The FeS cluster biogenesis domain-containing protein from Alphaproteobacteria posed a problem of mixed chemistry. Its site lay where strands met a helix, so a binder had to cover hydrophobic side chains while accommodating the polar backbone and charged groups beside them.

Target sequence: MNASTVTLSPSAAARISAIAERQAKPAILRLSVEGGGCSGFQYKFDLADAPETDDIVTETDGVRLVIDPVSIDLLGGAVVEYVESLGGSAFRVSNPNAASGCGCGASFSV

Starting minibinder, 68 residues: LFERFERLVMAGEVRRAKRFFIEHFDRSAEEVMIQFSAFAQNHERDPRIRRNTEEMFRFMDAYLAARQ

Here is the predicted structure of the unmutated complex.
Amino acid sequence: MNASTVTLSPSAAARISAIAERQAKPAILRLSVEGGGCSGFQYKFDLADAPETDDIVTETDGVRLVIDPVSIDLLGGAVVEYVESLGGSAFRVSNPNAASGCGCGASFSV
Amino acid sequence: LFERFERLVMAGEVRRAKRFFIEHFDRSAEEVMIQFSAFAQNHERDPRIRRNTEEMFRFMDAYLAARQ
């Protein structure tokens, strides 16, 4: 994967597509990062009506993932997945830069 | 509205959070589940909140399945 991009997995794309169809909305997931400083960064998901100017857009199976330029710097190489388990189903950001924290400290994994 | 839902979950008021979800998010349930996924991940290292969010996901899955 490119270091400067974020990917929507096929399972996540399928789920977003189904939700968007039921909600009569475009199949566009916005992923952004909020917060700052040493307290860490937090992920945010939204269904967007359209990409904004300068958004980074990727597409999986007809579903678009949009990320603003500031957030993409923090999310490079990440994947949005849809995880199903006996305890429930949820979307998850798999960010390889967050787990180790070697250059990041408490980023994303506070 | 979503912020109040988050606060109930963080406070451990899971029964109230379930009721709040039904009362306010019935038509937007799936969209709220998308947003809640990020909230849950952001707090996954706090075992008190994680326990509450896991219970909420089980509730949401059952609620959405029953509507199908």

All structures and outcomes described here were computed, and none was measured in the laboratory. The starting binder laid its third helix across the site, while its fourth helix met target residues Gly87 to Ala90. Each mutant was built on the current lead, initially this design, and compared with it.

Q35E was predicted to bind about as well as the start and was not kept. Binder Gln35 had hydrogen bonded to target Asp46, and glutamate replaced that bond with two neighbouring negative charges. The unfavourable pairing carried no evident cost, which suggested that this contact contributed little.

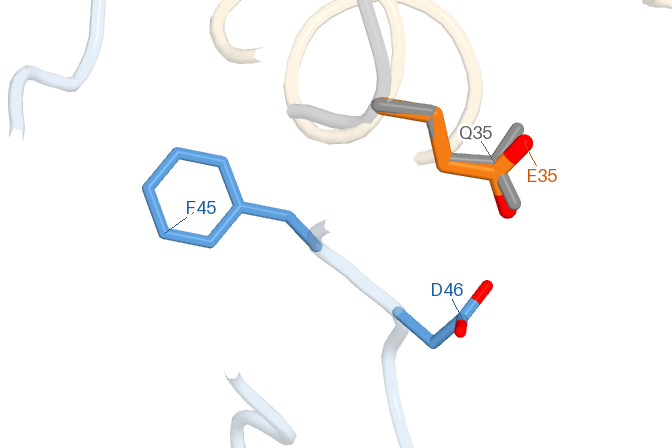
Q35E beside target Phe45 and Asp46, with the old side chain in gray, the new one in orange and target residues in blue. These views use one predicted model apiece and draw its polar contacts as dashes; the text follows the consensus of the predictions, so the two can differ.

E31K+R58K left predicted binding essentially unchanged. Reversing the charge at binder position 31 moved its salt bridge from target Lys25 to Asp46 and preserved its contact with target Leu47. Binder Lys58 rested on target Gly87, as arginine had. With partners of both signs nearby, position 31 seemed able to carry either charge.

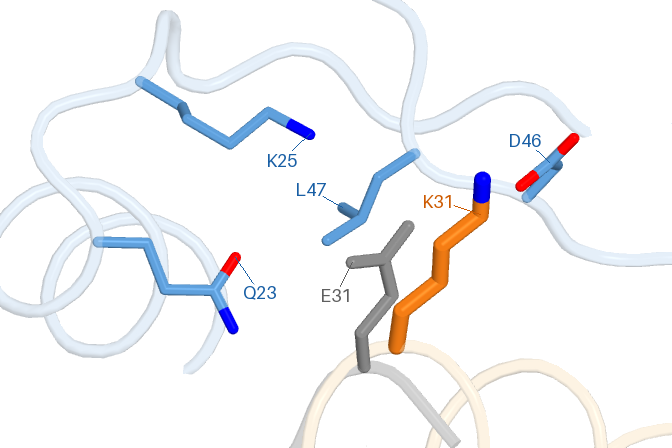
E31K among target Gln23, Lys25, Asp46 and Leu47.

With E30A+Q41N, predicted binding again held level, so the start remained the lead. Binder Ala30 gave up the salt bridges to target Arg15 and Arg22 but still touched Ile19. The shorter binder Asn41 lost contact with target Arg92, yet kept Tyr43 and the hydrogen bond to the Val93 backbone. Either amide could apparently supply that bond, and the salt bridges looked dispensable in this pairing.

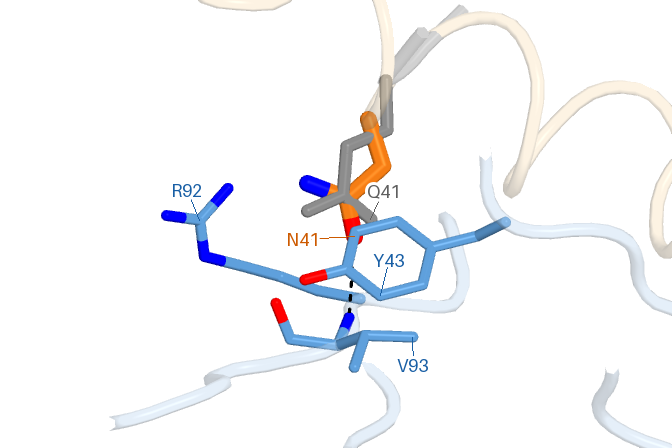
Q41N with target Tyr43, Arg92 and Val93.

The mutant L1G+M33F was predicted to bind better and became the current lead. Binder Met33, on the third helix, had only grazed the target, whereas phenylalanine settled against target Tyr82, Ser89, Ala90 and Phe91. A broad, rigid ring plausibly fitted this partly aromatic patch better than a flexible chain. Binder position 1 made no lasting contact in either form, so M33F was the likelier cause, although it was not tested alone.

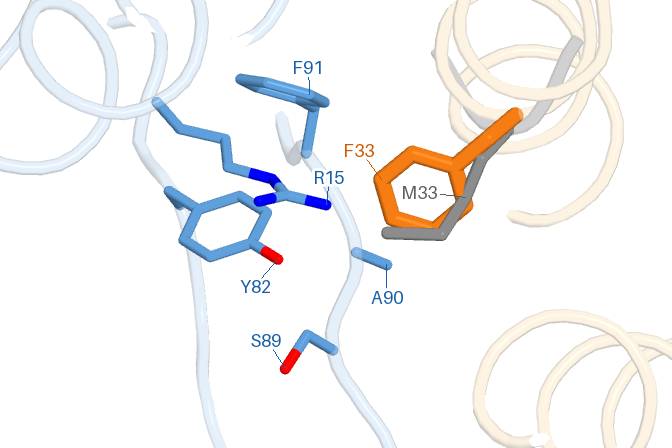
M33F with target Arg15, Tyr82, Ser89, Ala90 and Phe91.

N42L+E44L was predicted to bind far worse than the new lead. Binder Asn42 had hydrogen bonded to the backbone of target Tyr43, and binder Glu44 had formed a salt bridge with target Arg92. Both leucines still touched the target, but their hydrocarbon side chains could replace neither polar interaction. This mutant alone could not apportion the loss.

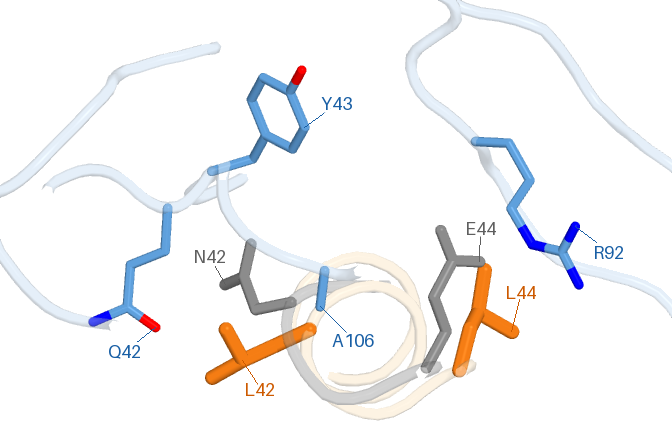
N42L+E44L with target Gln42, Tyr43, Arg92 and Ala106.

For Q41E+F57Y, the prediction was also much worse binding. Binder Glu41 gained a salt bridge with target Arg92 but lost the hydrogen bond to the Val93 backbone, perhaps because a carboxylate, unlike an amide, has no hydrogen to donate. Binder Tyr57 added contact with target Ser89, while binder Phe33 and Ile34 lost part of their packing. Either swap could have contributed.

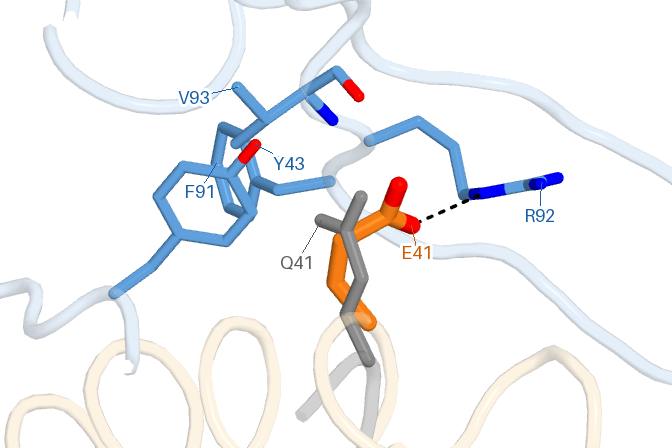
Q41E with target Tyr43, Phe91, Arg92 and Val93.

N42L on its own was predicted to bind far worse. Leucine stayed against target Gln42, but the hydrogen bond to the backbone of target Tyr43 disappeared. Since leucine and asparagine are similar in size, the result pointed to the missing amide: covering a backbone polar group without giving it a partner is usually costly.

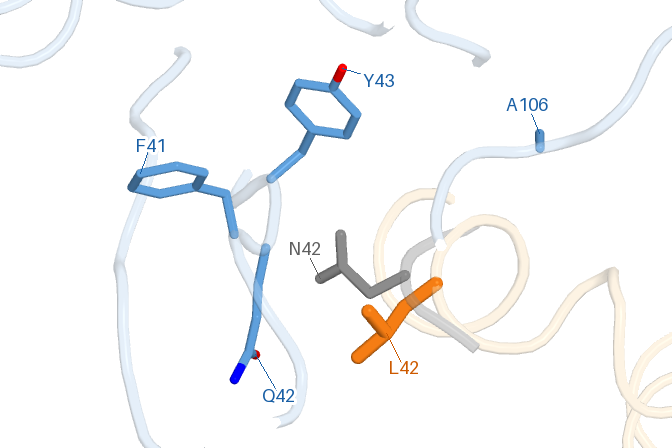
N42L with target Phe41, Gln42, Tyr43 and Ala106.

Combining F33M+N42Q gave a mutant predicted to bind worse. Back at binder position 33, methionine retained only target Phe91 from the patch that the ring had covered. Binder Gln42 hydrogen bonded to target Gln42 instead of the Tyr43 backbone, suggesting that the longer amide overshot that partner. Its cost could not be separated from that of removing the ring.

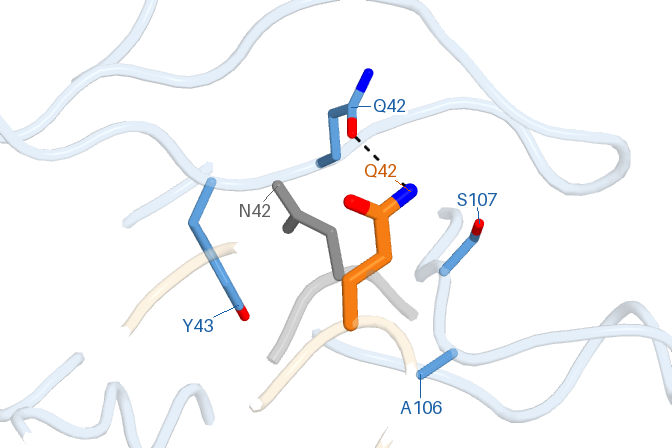
N42Q with target Gln42, Tyr43, Ala106 and Ser107.

E31L made no appreciable difference to predicted binding and was set aside. Binder Leu31 lost the salt bridge to target Lys25 but lay against that residue, Gln23 and Leu47, and binder Arg27 gained a backbone hydrogen bond with target Gln23. Either the salt bridge was worth little or the new contacts made up for it.

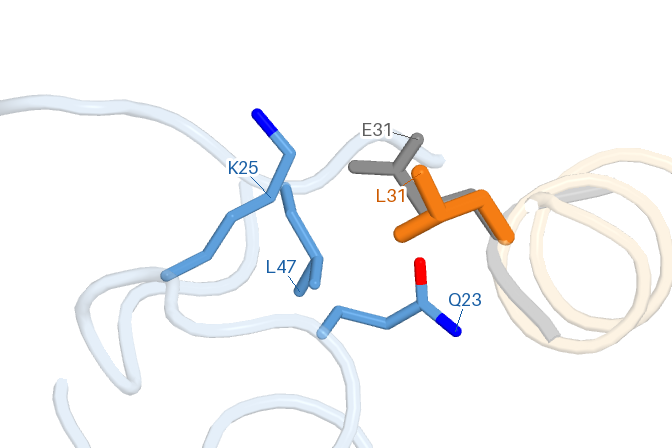
E31L with target Gln23, Lys25 and Leu47.

Predicted binding was worse for S28K+A38V. Binder position 28, in a loop, only brushed target Gln23 before and after. Binder Val38 met the same target residues as alanine, Tyr43, Lys44 and Phe45, but neighbouring binder Ser37 lost its contact with Phe45. The branched side chain may have propped the helix away from the strand.

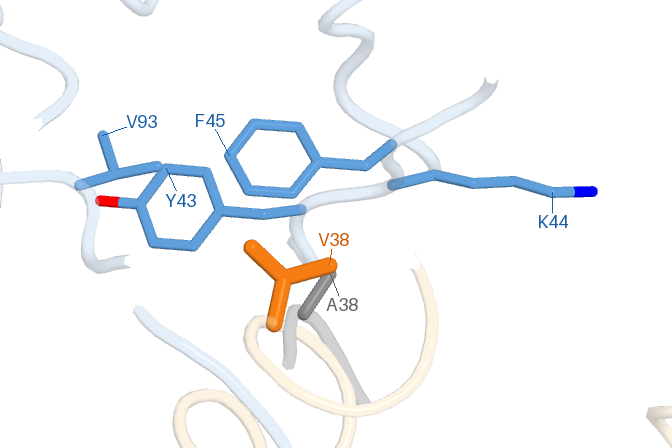
A38V against target Tyr43, Lys44, Phe45 and Val93.

N42L+R45S was predicted to bind much worse than the current lead. Binder Leu42 again lacked the bond to the target Tyr43 backbone. In the following binder loop, Ser45 gave up arginine's contact with target Gly105 and scarcely reached Cys104. N42L had already produced a large loss alone, so little could be inferred about R45S.

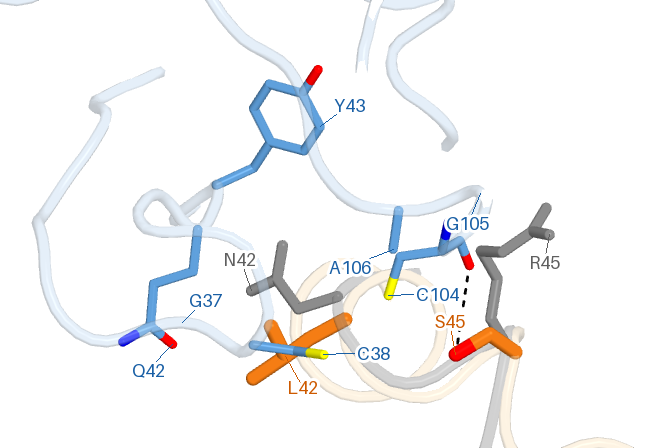
N42L+R45S with nearby target residues, including Gln42, Tyr43, Cys104 and Gly105.

Far worse binding was predicted for E31D+A38V. Binder Asp31 kept the salt bridge with target Lys25 and hydrogen bonded to Gln23, but no longer reached Leu47. Binder Ser37 again parted from target Phe45, and binder Gln35 lost its bond to target Asp46. The repeated change at Ser37 supported crowding by valine, though the shorter acid may have added to the damage.

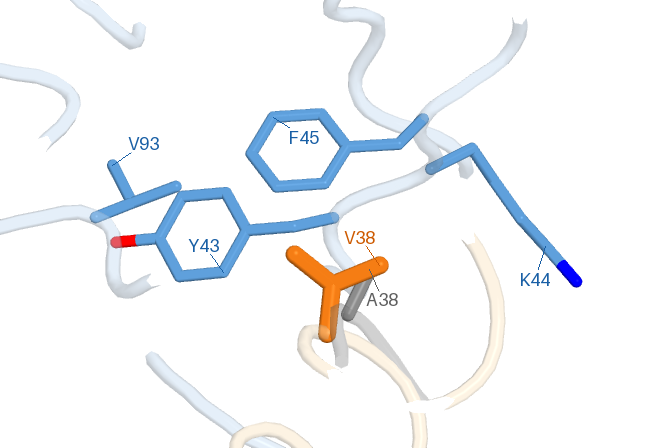
A38V, from E31D+A38V, with target Tyr43, Lys44, Phe45 and Val93.

The single swap F57L was predicted to bind better, and it joined L1G and M33F in the current lead. On the binder's fourth helix, leucine leaned on target Ala90 just as phenylalanine had, so the contacts did not explain the gain. One possibility was that a smaller hydrophobic side chain fitted more easily where binder Phe33 also met the target.

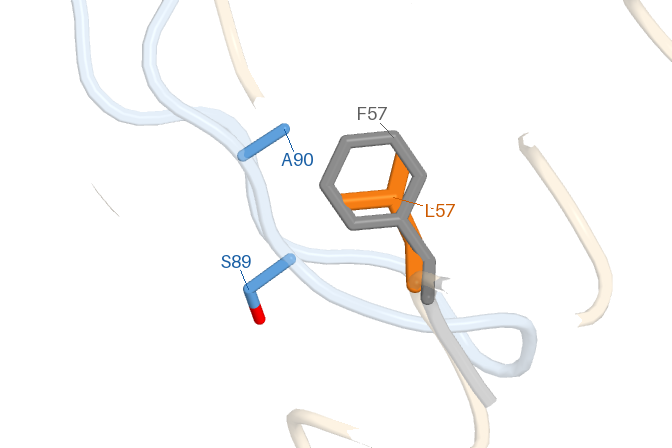
F57L beside target Ser89 and Ala90.

Against that lead, Q41R+R58N was predicted to bind far worse. Binder Gln41 had nestled among target Tyr43, Arg92 and Val93, bonding to the Val93 backbone, and binder Arg58 had touched target Gly87. The mutant could not be placed reliably on the target, leaving its contacts unknown. A long cation beside target Arg92 was a plausible but unproven cause.

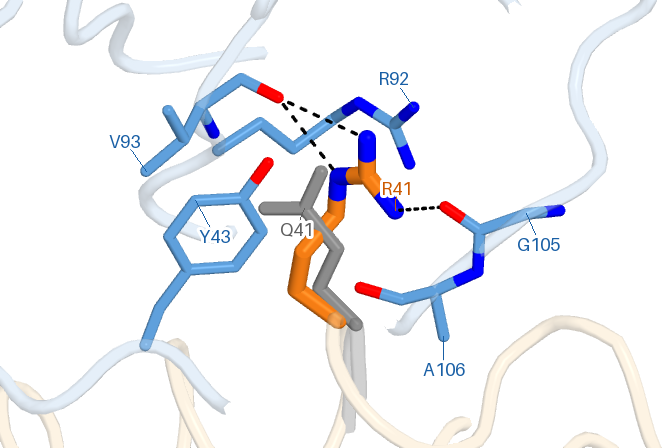
Q41R with target Tyr43, Arg92, Val93, Gly105 and Ala106.

E31L+R45K was predicted to bind on a par with the current lead, which stayed in place. Binder Leu31 once more traded its salt bridge for contact with target Gln23, Lys25 and Leu47. Binder position 45 only skimmed the target loop around Ser100 and Ser107 as either arginine or lysine, so there was probably little to lose.

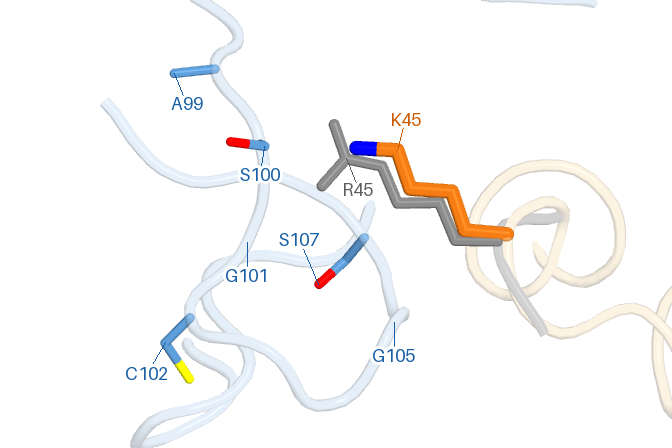
R45K near target Ala99, Ser100, Gly101, Cys102, Gly105 and Ser107.

Better binding was predicted for D46K+L64F, and both swaps were carried forward. The binder's Asp46 had made no stable contact, whereas lysine reached target Gly105. Binder position 64 remained at the fringe of target Arg15. Elsewhere, binder Glu30 gained a salt bridge with that arginine, and binder Arg27 and Asp61 gained hydrogen bonds with target Gln23 and Ser89, respectively. These scattered gains suggested a subtle reseating, for which neither swap could take sole credit.

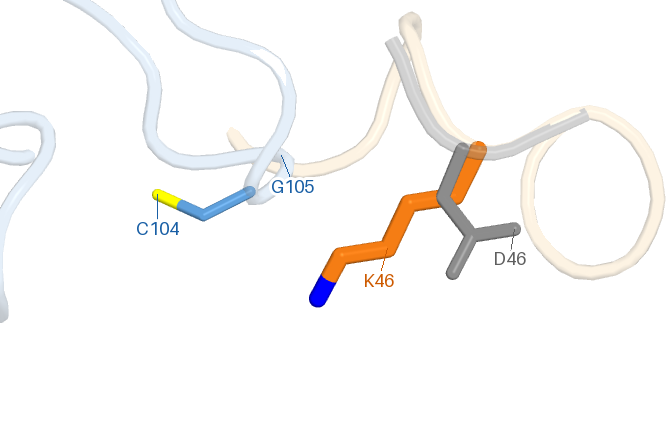
Binder swap D46K beside target Cys104 and Gly105.

Q41D was predicted to bind far worse. No trustworthy binding arrangement emerged, so new contacts could not be assigned. Aspartate is close in shape to the asparagine tolerated earlier at binder position 41, which argued against length as the problem. Like glutamate, it probably could not replace the amide's hydrogen bond to the target Val93 backbone.

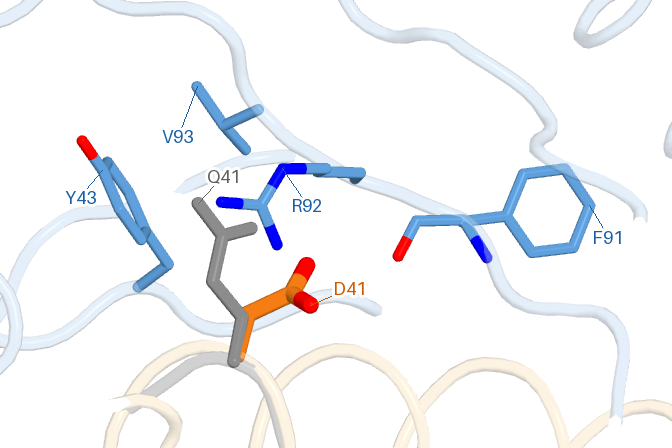
Q41D laid onto the earlier design's pose, with target Tyr43, Phe91, Arg92 and Val93.

R15E+H24N left predicted binding about where it was and was not adopted. Both positions lay on the binder's second helix and had no persistent contact with the target before or after, which probably explained why even a charge reversal went unfelt.

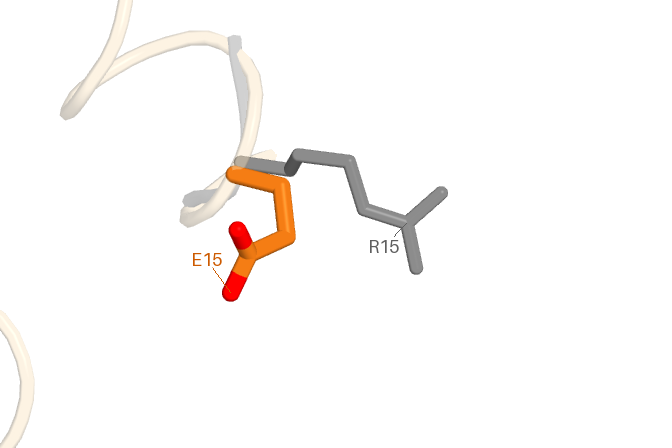
Binder swap R15E, with no target residue close enough to be drawn.

The best design was therefore L1G+M33F+D46K+F57L+L64F. It was predicted to bind far better than the start, and its interface was modelled with confidence.

Final sequence: GFERFERLVMAGEVRRAKRFFIEHFDRSAEEVFIQFSAFAQNHERKPRIRRNTEEMLRFMDAYFAARQ

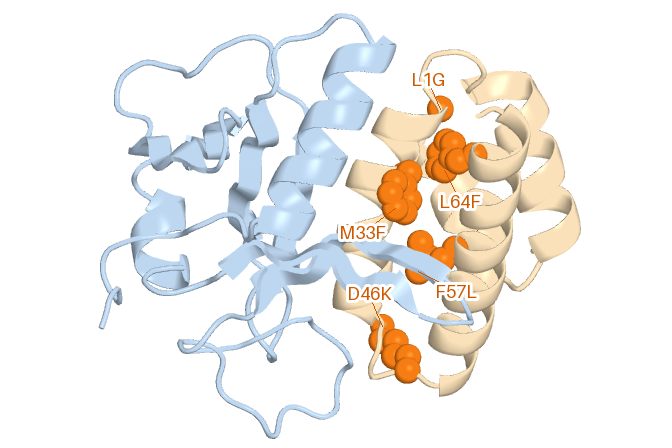
The final complex, with the target in pale blue, the binder in pale orange and side chains that differ from the start as orange spheres.

Overall, the predictions favored a helix held close to the target's strands by neutral amides, with binder Gln41 bonding to the backbone of target Val93 and binder Asn42 to that of target Tyr43. Asparagine was tolerated at 41, but every mutant with a charge there, or with leucine at 42, fared far worse. Binder position 38 appeared to need a small side chain such as alanine, since both valine mutants lost ground. Binder Ile34, set among hydrophobic target residues, and binder Ser37 and Asp61, bonded to the backbone of target Phe91 and Ser89, were never varied.

Around this core, the predictions favored an aromatic ring at binder position 33 against target Tyr82 and Phe91, leucine over phenylalanine at binder position 57, and binder Lys46 and Phe64 as a pair. Charges at binder positions 30, 31 and 35 could change with little effect, and a new salt bridge did not rescue the mutant that lost its backbone hydrogen bond at position 41.